A tryptophan displayed on a helix, amid acidic and basic neighbours, marked the site on the DUF1140 family protein against which a nanobody was modelled. All structures and outcomes here were computed predictions, with nothing measured in the laboratory.

Target sequence: MTTTDKIVQDYQIKLLKIIFKEIDNLMTKKENADINANKLAENGNSVRTSAYWKSVGNAEFYIKEIYQKLSALAEIDRLFHWSDRLHQEQLKFVSKYPKVMEKYRQTNIAGQ

Starting nanobody: DVQLVESGGGSVQAGGSLRLSCAASGKTFRIRAMGWFRQAPGKEREGVAAGTVSGGTTYYADSVKGRFTVSLDNAENTVYLQMNSLKPEDTALYYCAAEKSGFGLSPRPSDYDYWGQGTQVTVSS

This is the structural model for those sequences.
């Protein structure tokens, strides 16, 4: 493996780690927005408040961001057919980010 | 803790229209997306149309795009499916589904948490 090949692989691994971490952080933010929306509806006994719909909107925004990052991850995953090293690094991320990997497997981006 | 009730099914001639309704009750504040699935005899249940409760994002199967319209009434916790230019191929049991994750753009039935009993749509030639 050449020095150039190692540098490219190191960059690809770094990019993969960043995307996994970003998706995990967004999933946490989305979960917190849902919790807040549900509390607002329960405490106010109504879904007819602007605060409730703001929290629902925040969760939807995070979901859109998650889908964008999952699409980027799918593109990077296509590249893993070219390197055993990248494949082994991907396997390590599965164990560290099980929520991200579960959503990636479940996600069917066949929407229109 | 969420119940879905479909209505509006029936029989119609090809080229006709039907409007399906699905009313949600119970802990409806948990719902983030609602949609419609259909299942013809001997076939797998397939996604037809879905949307987020805020109305910001919708999904349509290719086979119904341009003919069917999904809409949501948040004040009434009701989702509608307007079906125009109906074909015999649209004959199926139509189910309302809802999910609380907000990833309801998925056509997969396993991603949905709540289901109605279904309403029959029959389109004769």
């Amino acid at each position: 493996m050449t020095t150039t090949d190692k540098i490219v692989q190191d960059y690809q691994i770094k990019l993969l780690k960043i995307i996994f971490k970003e998706i995990d952080n967004l999933m946490t933010k989305k979960e917190n927005a849902d919790i807040n929306a549900n509390k607002l509806a329960e405490n106010g006994n109504s879904v007819r408040t602007s605060a409730y719909w703001k929290s629902v909107g925040n969760a939807e925004f995070y979901i859109k961001e998650i889908y964008q990052k999952l699409s980027a991850l799918a593109e990077i995953d296509r590249l893993f057919h070219w390197s055993d090293r990248l494949h082994q690094e991907q396997l390590k991320f599965v164990s560290k980010y099980p929520k991200v990997m579960e959503k990636y497997r479940q996600t069917n981006i066949a929407g229109q | 803790d969420v119940q879905l009730v479909e209505s509006g099914g029936g029989s119609v001639q090809a080229g006709g229209s039907l409007r399906l309704s699905c009313a949600a009750s119970g802990k409806t504040f948990r719902i983030r997306a609602m949609g419609w699935f259909r299942q013809a005899p001997g076939k797998e249940r397939e996604g037809v149309a879905a949307g987020t409760v805020s109305g910001g994002t919708t999904y349509y199967a290719d086979s119904v795009k341009g003919r069917f319209t999904v809409s949501l009434d948040n004040a009434e916790n009701t989702v509608y499916l307007q079906m125009n230019s109906l074909k015999p191929e649209d004959t199926a049991l139509y189910y309302c589904a809802a999910e609380k994750s907000g990833f309801g753009l998925s056509p997969r039935p396993s991603d949905y948490d709540y289901w109605g009993q279904g309403t029959q749509v029959t389109v004769s030639s």

Residues were numbered sequentially along each chain, not by an antibody scheme. In the starting model, binder Val53 and Asn74 rested against that tryptophan, target Trp53. CDR1 met the target around Asp34, Asn38 and Tyr52, CDR2 reached Glu60, and CDR3 lay against Lys30, Ile63 and Lys103. Each variant was compared with the parent sequence, meaning the best design up to that point.

## Position 105

The p.Leu105Arg variant reduced predicted binding relative to the parent sequence. This CDR3 leucine had no stable contact with the target, and arginine only grazed target Thr107. Binder Phe29 and Asn74 gained contacts with target Arg48, but binder Val53 came away from target Trp53, a loss that may have outweighed them.

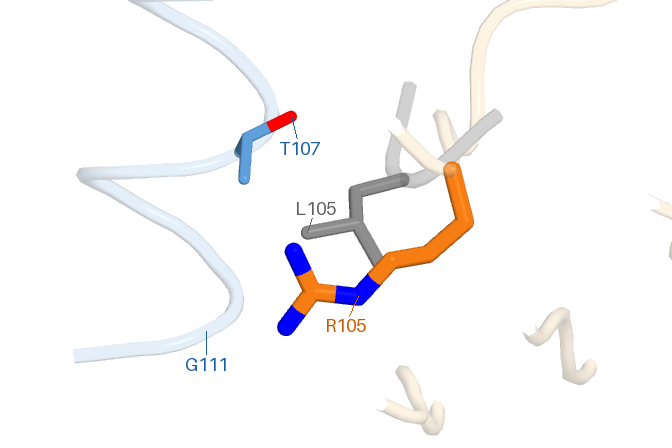
The p.Leu105Arg replacement near target Thr107 and Gly111, with the old binder overlaid on the new pose (old side chain gray, new orange, target residues blue). Here and below, any dashes link polar atoms that lie close in one sampled model; the text follows the consensus of the predictions, so the two can differ.

## Position 58

Under p.Thr58Ser, the modelled interaction was essentially unaffected. Neither residue at this CDR2 position engaged the target consistently, so the lost methyl group probably mattered little. Threonine was retained.

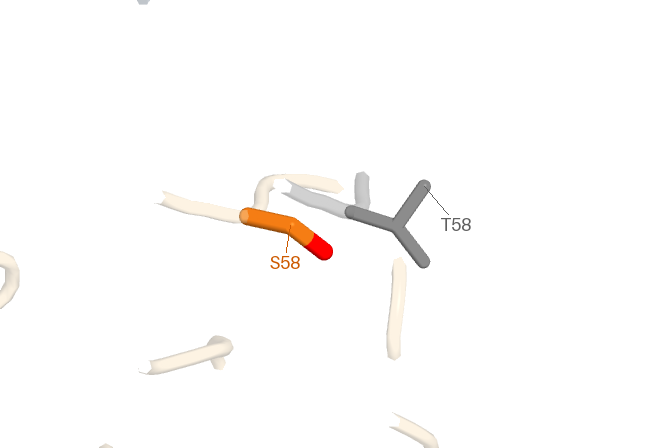
The p.Thr58Ser replacement, with no target residue near enough to draw.

## Position 54

The predicted affinity of p.Ser54Thr was higher than that of the parent sequence. Threonine preserved serine's hydrogen bond to target Glu60 and also packed against it, while its CDR2 neighbour Thr52 gained both kinds of contact with the same glutamate. The branched side chain may have helped arrange the loop's hydroxyls around the carboxylate. This replacement was carried forward.

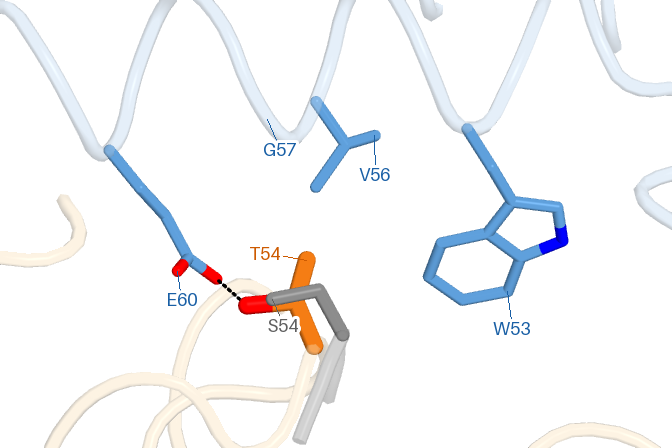
The p.Ser54Thr replacement beside target Trp53, Val56, Gly57 and Glu60.

## Position 29

With p.Phe29Ser on the binder, computed affinity roughly matched that of the parent sequence. Serine gave up the CDR1 ring's contacts with target Asn38, Ala41 and Glu42, but still lay against target Tyr52 and kept the backbone hydrogen bond to it. The ring therefore seemed dispensable, although phenylalanine stayed in the parent sequence.

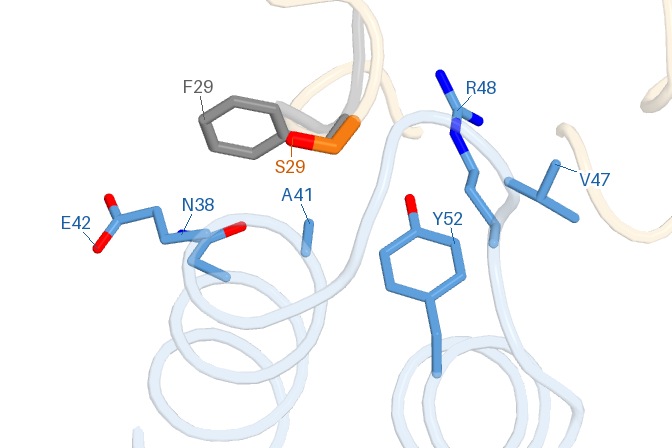
The p.Phe29Ser replacement among target Asn38, Ala41, Glu42 and Tyr52.

## Positions 29 and 104

Together, p.Phe29Asp and p.Gly104Trp were predicted to render the binder far less potent, and it could not be placed reliably. Aspartate may have been repelled by target Glu42, or tryptophan may have crowded CDR3 where glycine had just brushed target Lys103. Neither effect was isolated.

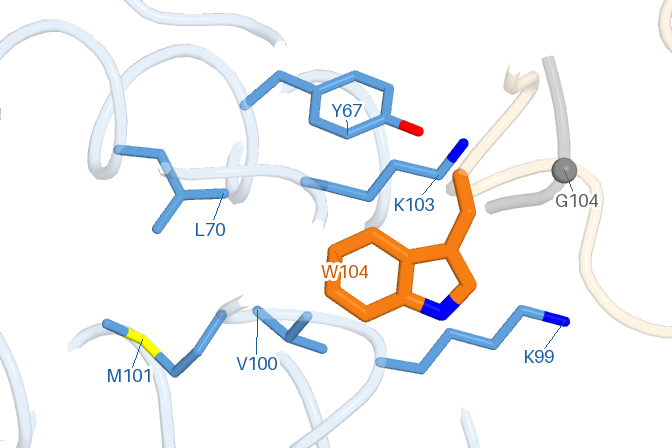
The p.Gly104Trp replacement, overlaid on the earlier pose, near target Tyr67, Val100 and Lys103.

## Positions 30 and 104

The combined effect of p.Arg30Tyr and p.Gly104Ser was to reduce predicted binding sharply, leaving no dependable model of the complex. Binder Arg30 and Gly104 had made only glancing contact with target Asn38 and Lys103, respectively, so the contacts did not explain so large a loss.

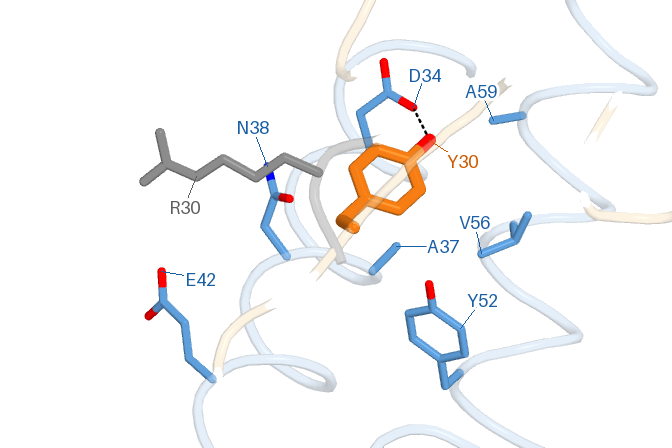
The p.Arg30Tyr replacement near target Asp34, Asn38, Glu42 and Tyr52.

## Position 103

Under p.Phe103Leu, interaction with the target was predicted to be favoured. Leucine kept this CDR3 position against target Ile63, Val100 and Lys103, relinquished Met27 and Lys30, and added contact with Lys99 and a backbone hydrogen bond to Tyr67. A smaller hydrophobic side chain may have let the loop seat better. The variant became the parent sequence.

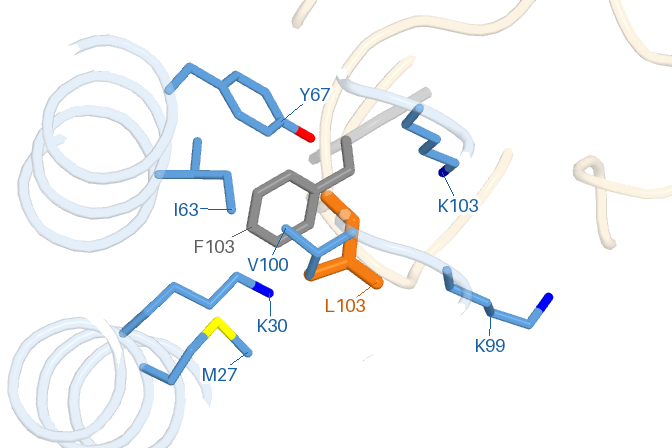
The p.Phe103Leu replacement among target Met27, Lys30, Ile63, Tyr67, Lys99, Val100 and Lys103.

## Position 104

The modelled affinity of p.Gly104Ala appeared about the same as that of the parent sequence. Glycine's faint contacts with target Tyr67 and Lys103 disappeared, as did packing by binder Tyr59, Arg108 and Asp111, while binder Leu103 reached target Met27. A methyl group seemed tolerable here but was not adopted.

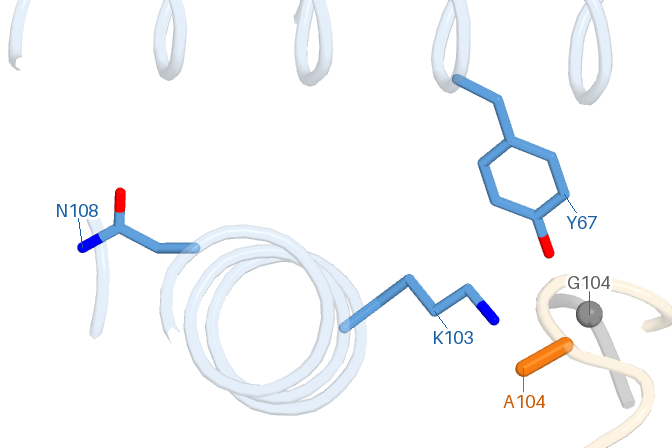
The p.Gly104Ala replacement beside target Tyr67, Lys103 and Asn108.

## Position 101

With p.Ser101Gly, predicted affinity decreased greatly. Glycine retained the backbone hydrogen bond to target Lys30 but lost serine's bond to target Lys103. The binder shifted, also losing contacts with target Arg48 and Ala110. The missing hydroxyl, added flexibility, or both may have unsettled CDR3.

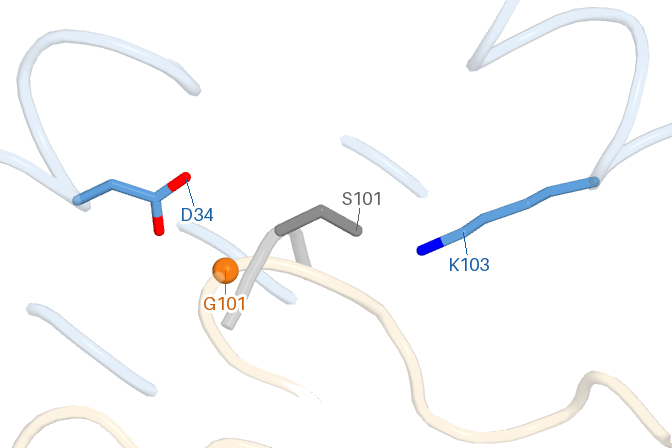
The p.Ser101Gly replacement with target Asp34 and Lys103.

## Positions 102 and 103

The pair p.Gly102Asp and p.Leu103Met rendered the binder less potent in the prediction. Aspartate, like glycine, only skimmed the target. Methionine exchanged leucine's contacts with target Lys99 and Lys103 for Met27 and Lys30, both of which phenylalanine had touched. Although CDR2 gained contacts, binder Ser101 lost its backbone hydrogen bond to target Lys30, a plausible cost that could not be assigned to either replacement.

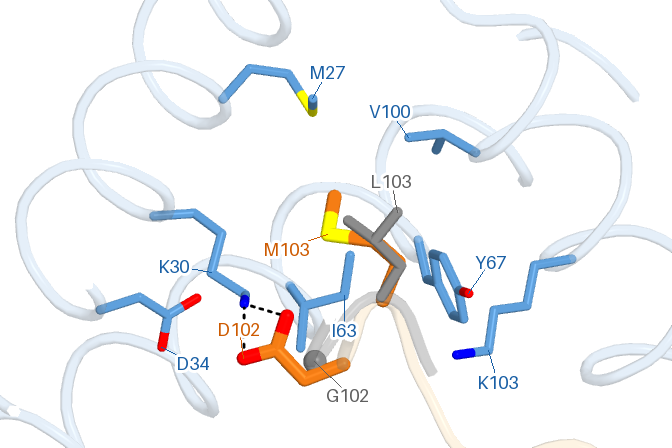
The p.Gly102Asp and p.Leu103Met replacements among target Met27, Lys30, Ile63, Tyr67 and Lys103.

## Position 32

The p.Arg32Tyr variant greatly reduced predicted binding. In CDR1, arginine had formed a salt bridge with target Asp34, donated a hydrogen bond to Asn38 and leaned on Val56. With tyrosine, no credible binding arrangement emerged, probably because a rigid, neutral ring could not reproduce those polar interactions.

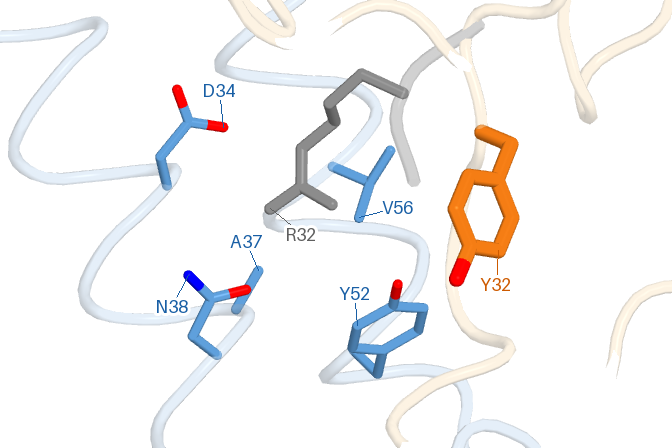
The p.Arg32Tyr replacement, overlaid on the earlier pose, near target Asp34, Asn38 and Val56.

## Positions 29 and 56

Under p.Phe29Tyr with p.Gly56Val, the modelled interaction was favoured. Tyrosine kept phenylalanine's contacts, reached target Ser46 and Arg48, and hydrogen-bonded to Glu42, as its added hydroxyl would allow. Valine, like glycine, scarcely met target Glu60 and Lys64, but adjacent binder Thr57 gained hydrogen bonds to both. The backbone bond to target Arg48 passed from binder Ala75 to Asn74. Either replacement could have produced the gain, and both were carried forward.

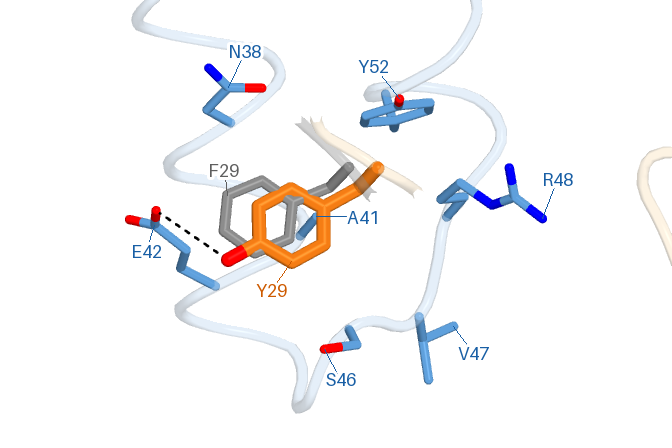
The p.Phe29Tyr replacement among target Asn38, Glu42, Ser46, Arg48 and Tyr52.

## Position 32

The expected affinity of p.Arg32Ser was far lower than that of the parent sequence, and its placement was uncertain. Serine, although polar, presumably lacked both the reach and the charge with which arginine had engaged target Asp34 and Asn38.

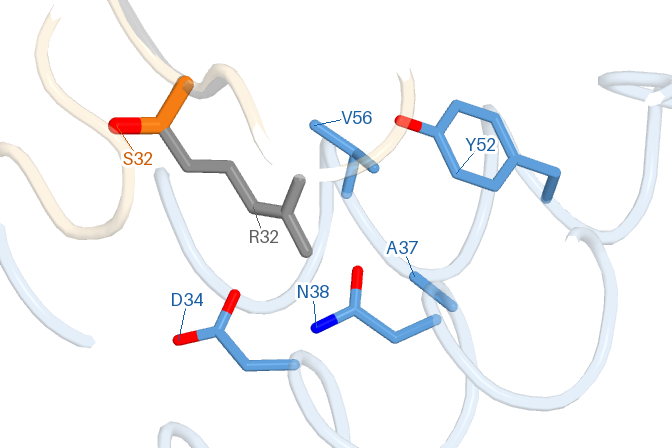
The p.Arg32Ser replacement, overlaid on the earlier pose, near target Asp34, Asn38 and Val56.

## Positions 54 and 105

With p.Thr54Val and p.Leu105Phe on the binder, computed affinity decreased. Valine, similar in shape to threonine, still lay against target Glu60 but lost the hydrogen bond, and binder Thr57 lost its bond to target Lys64. Phenylalanine merely brushed target Thr107. Removal of the hydroxyl was a plausible cause, though it was not tested alone.

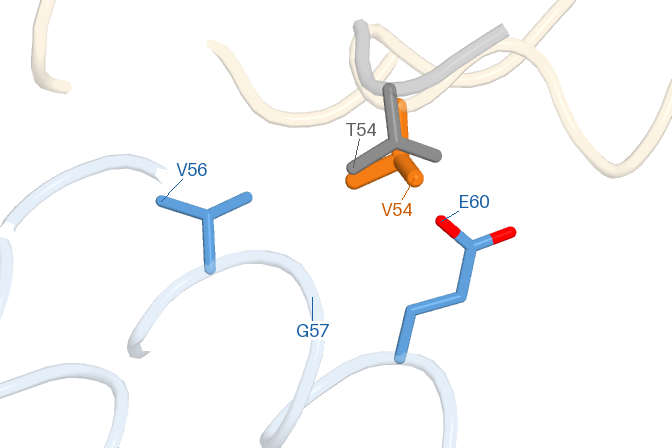
The p.Thr54Val replacement beside target Val56, Gly57 and Glu60.

## Positions 104 and 105

Combining p.Gly104Arg with p.Leu105Ile was predicted to make the binder less potent. Arginine lay against target Tyr67, Lys103 and Gln112 and bonded to the backbone of target Tyr104, while isoleucine gained a backbone bond to Gln112. These additions may not have offset two lost hydrogen bonds, from the glycine backbone to target Lys103 and from binder Thr57 to target Glu60.

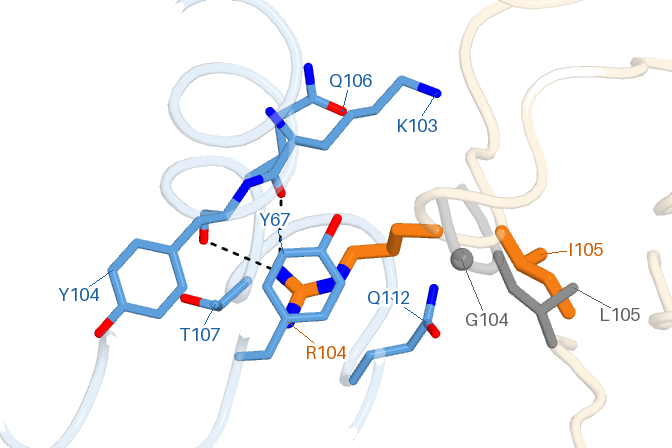
The p.Gly104Arg and p.Leu105Ile replacements near target Tyr67, Lys103, Tyr104 and Gln112.

## Position 32

The effect of p.Arg32Met was a large reduction in modelled binding. Methionine maintained contact with target Val56 but formed neither the salt bridge to Asp34 nor the hydrogen bond to Asn38, and binder Tyr29 also parted from Asn38. A long, flexible side chain thus appeared insufficient without arginine's charged tip.

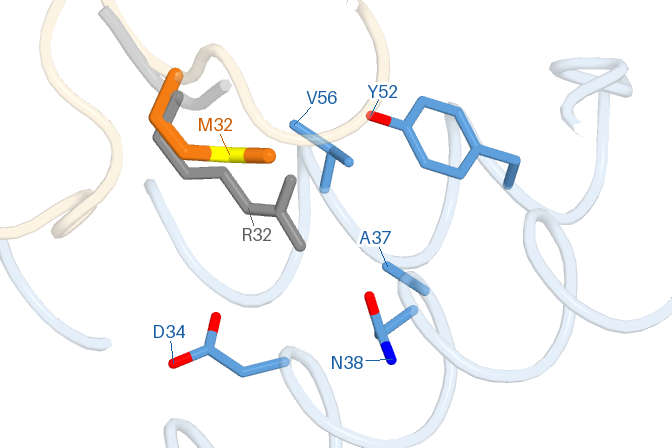
The p.Arg32Met replacement beside target Asp34, Asn38 and Val56.

## Positions 31 and 102

Under p.Ile31Leu with p.Gly102Ala, the predicted interaction was disfavoured. Leucine grazed target Tyr52 as isoleucine had, while alanine kept glycine's marginal contact with target Lys30 but not Ile63. Binder Arg32 and Leu103 each gained an interaction, so the contacts left the decline unexplained.

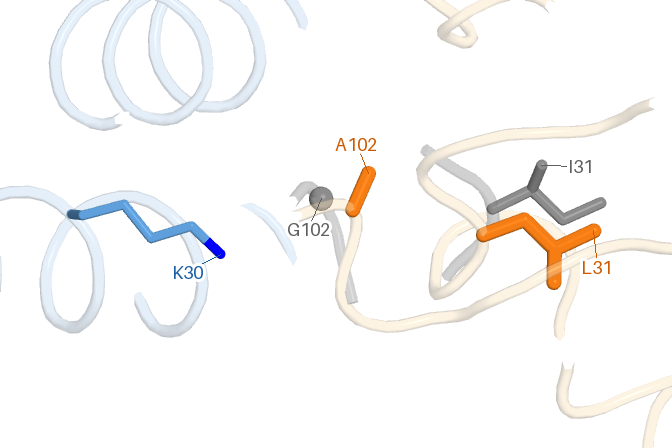
The p.Ile31Leu and p.Gly102Ala replacements with target Lys30.

## Positions 32 and 104

The variant carrying p.Arg32Gln and p.Gly104Glu had a much lower computed affinity than the parent sequence, with no trustworthy bound structure. Neutral glutamine could not replace the salt bridge to target Asp34, which may have been enough to explain the loss. Glutamate might also have disturbed the backbone bond that glycine had made to target Lys103.

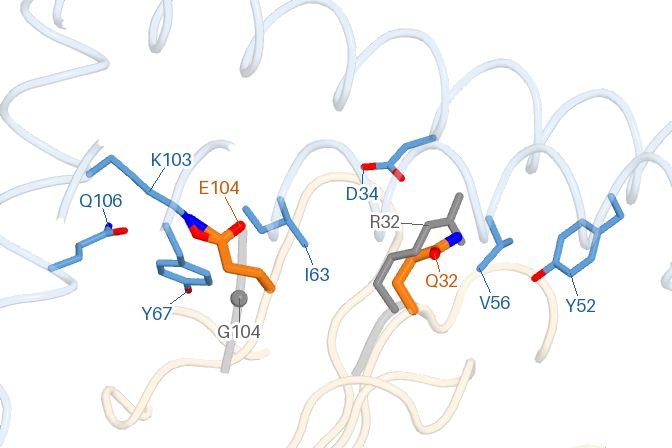
The p.Arg32Gln and p.Gly104Glu replacements near target Asp34, Val56, Tyr67 and Lys103.

## Position 32

In the model, p.Arg32Gly rendered the binder far less potent and left its position unresolved. Glycine offered no side chain to meet target Asp34, Asn38 or Val56, consistent with arginine having anchored CDR1.

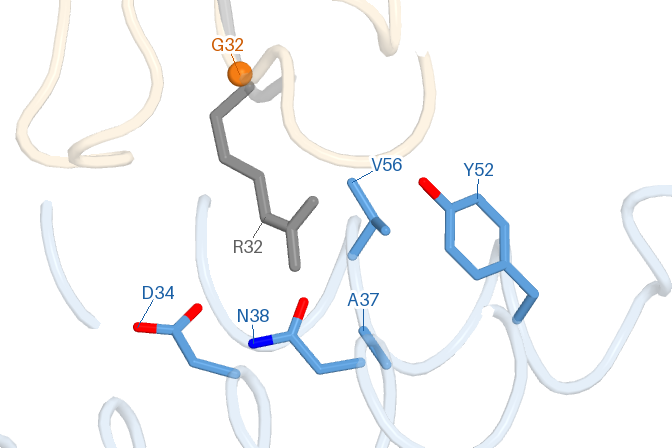
The p.Arg32Gly replacement, overlaid on the earlier pose, near target Asp34, Asn38 and Val56.

## The resulting design

The best design overall carried p.Phe29Tyr, p.Ser54Thr, p.Gly56Val and p.Phe103Leu. Its predicted binding was far better than that of the starting nanobody, although the interface was modelled with only moderate confidence.

Final sequence: DVQLVESGGGSVQAGGSLRLSCAASGKTYRIRAMGWFRQAPGKEREGVAAGTVTGVTTYYADSVKGRFTVSLDNAENTVYLQMNSLKPEDTALYYCAAEKSGLGLSPRPSDYDYWGQGTQVTVSS

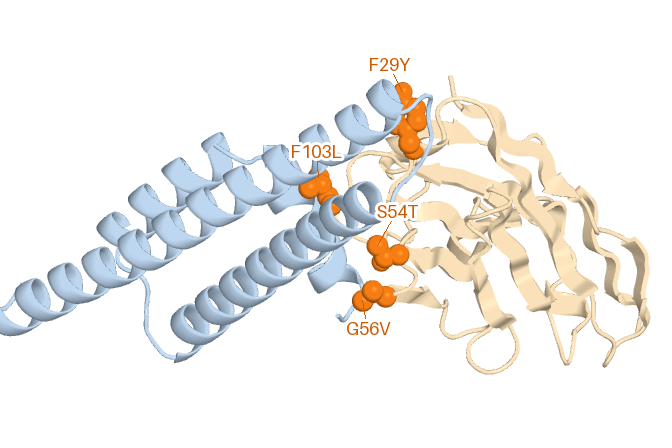
The final complex, with the target pale blue, the binder pale orange and the side chains that differ from the start as orange spheres.

The predictions most clearly favoured arginine at binder position 32, facing target Asp34 and Asn38, and serine at 101, by target Lys30 and Lys103. They also favoured CDR2 hydroxyls around target Glu60, supplied by threonines at 52, 54 and 57, and leucine over phenylalanine at binder position 103, against target Ile63, Lys99 and Lys103. Binder position 29 tolerated serine, which kept the backbone bond to target Tyr52, while tyrosine there was favoured in combination with valine at 56.

The changes to avoid were any tested replacement of binder Arg32, glycine at 101 and arginine at 105. Paired variants argued more tentatively against removing the hydroxyl at 54, replacing glycine at 102, or going larger than alanine at 104. Overall, the predictions favoured modest refinements that preserved the charge pairing and hydrogen bonds at this helical site, and extra contacts alone did not ensure a gain.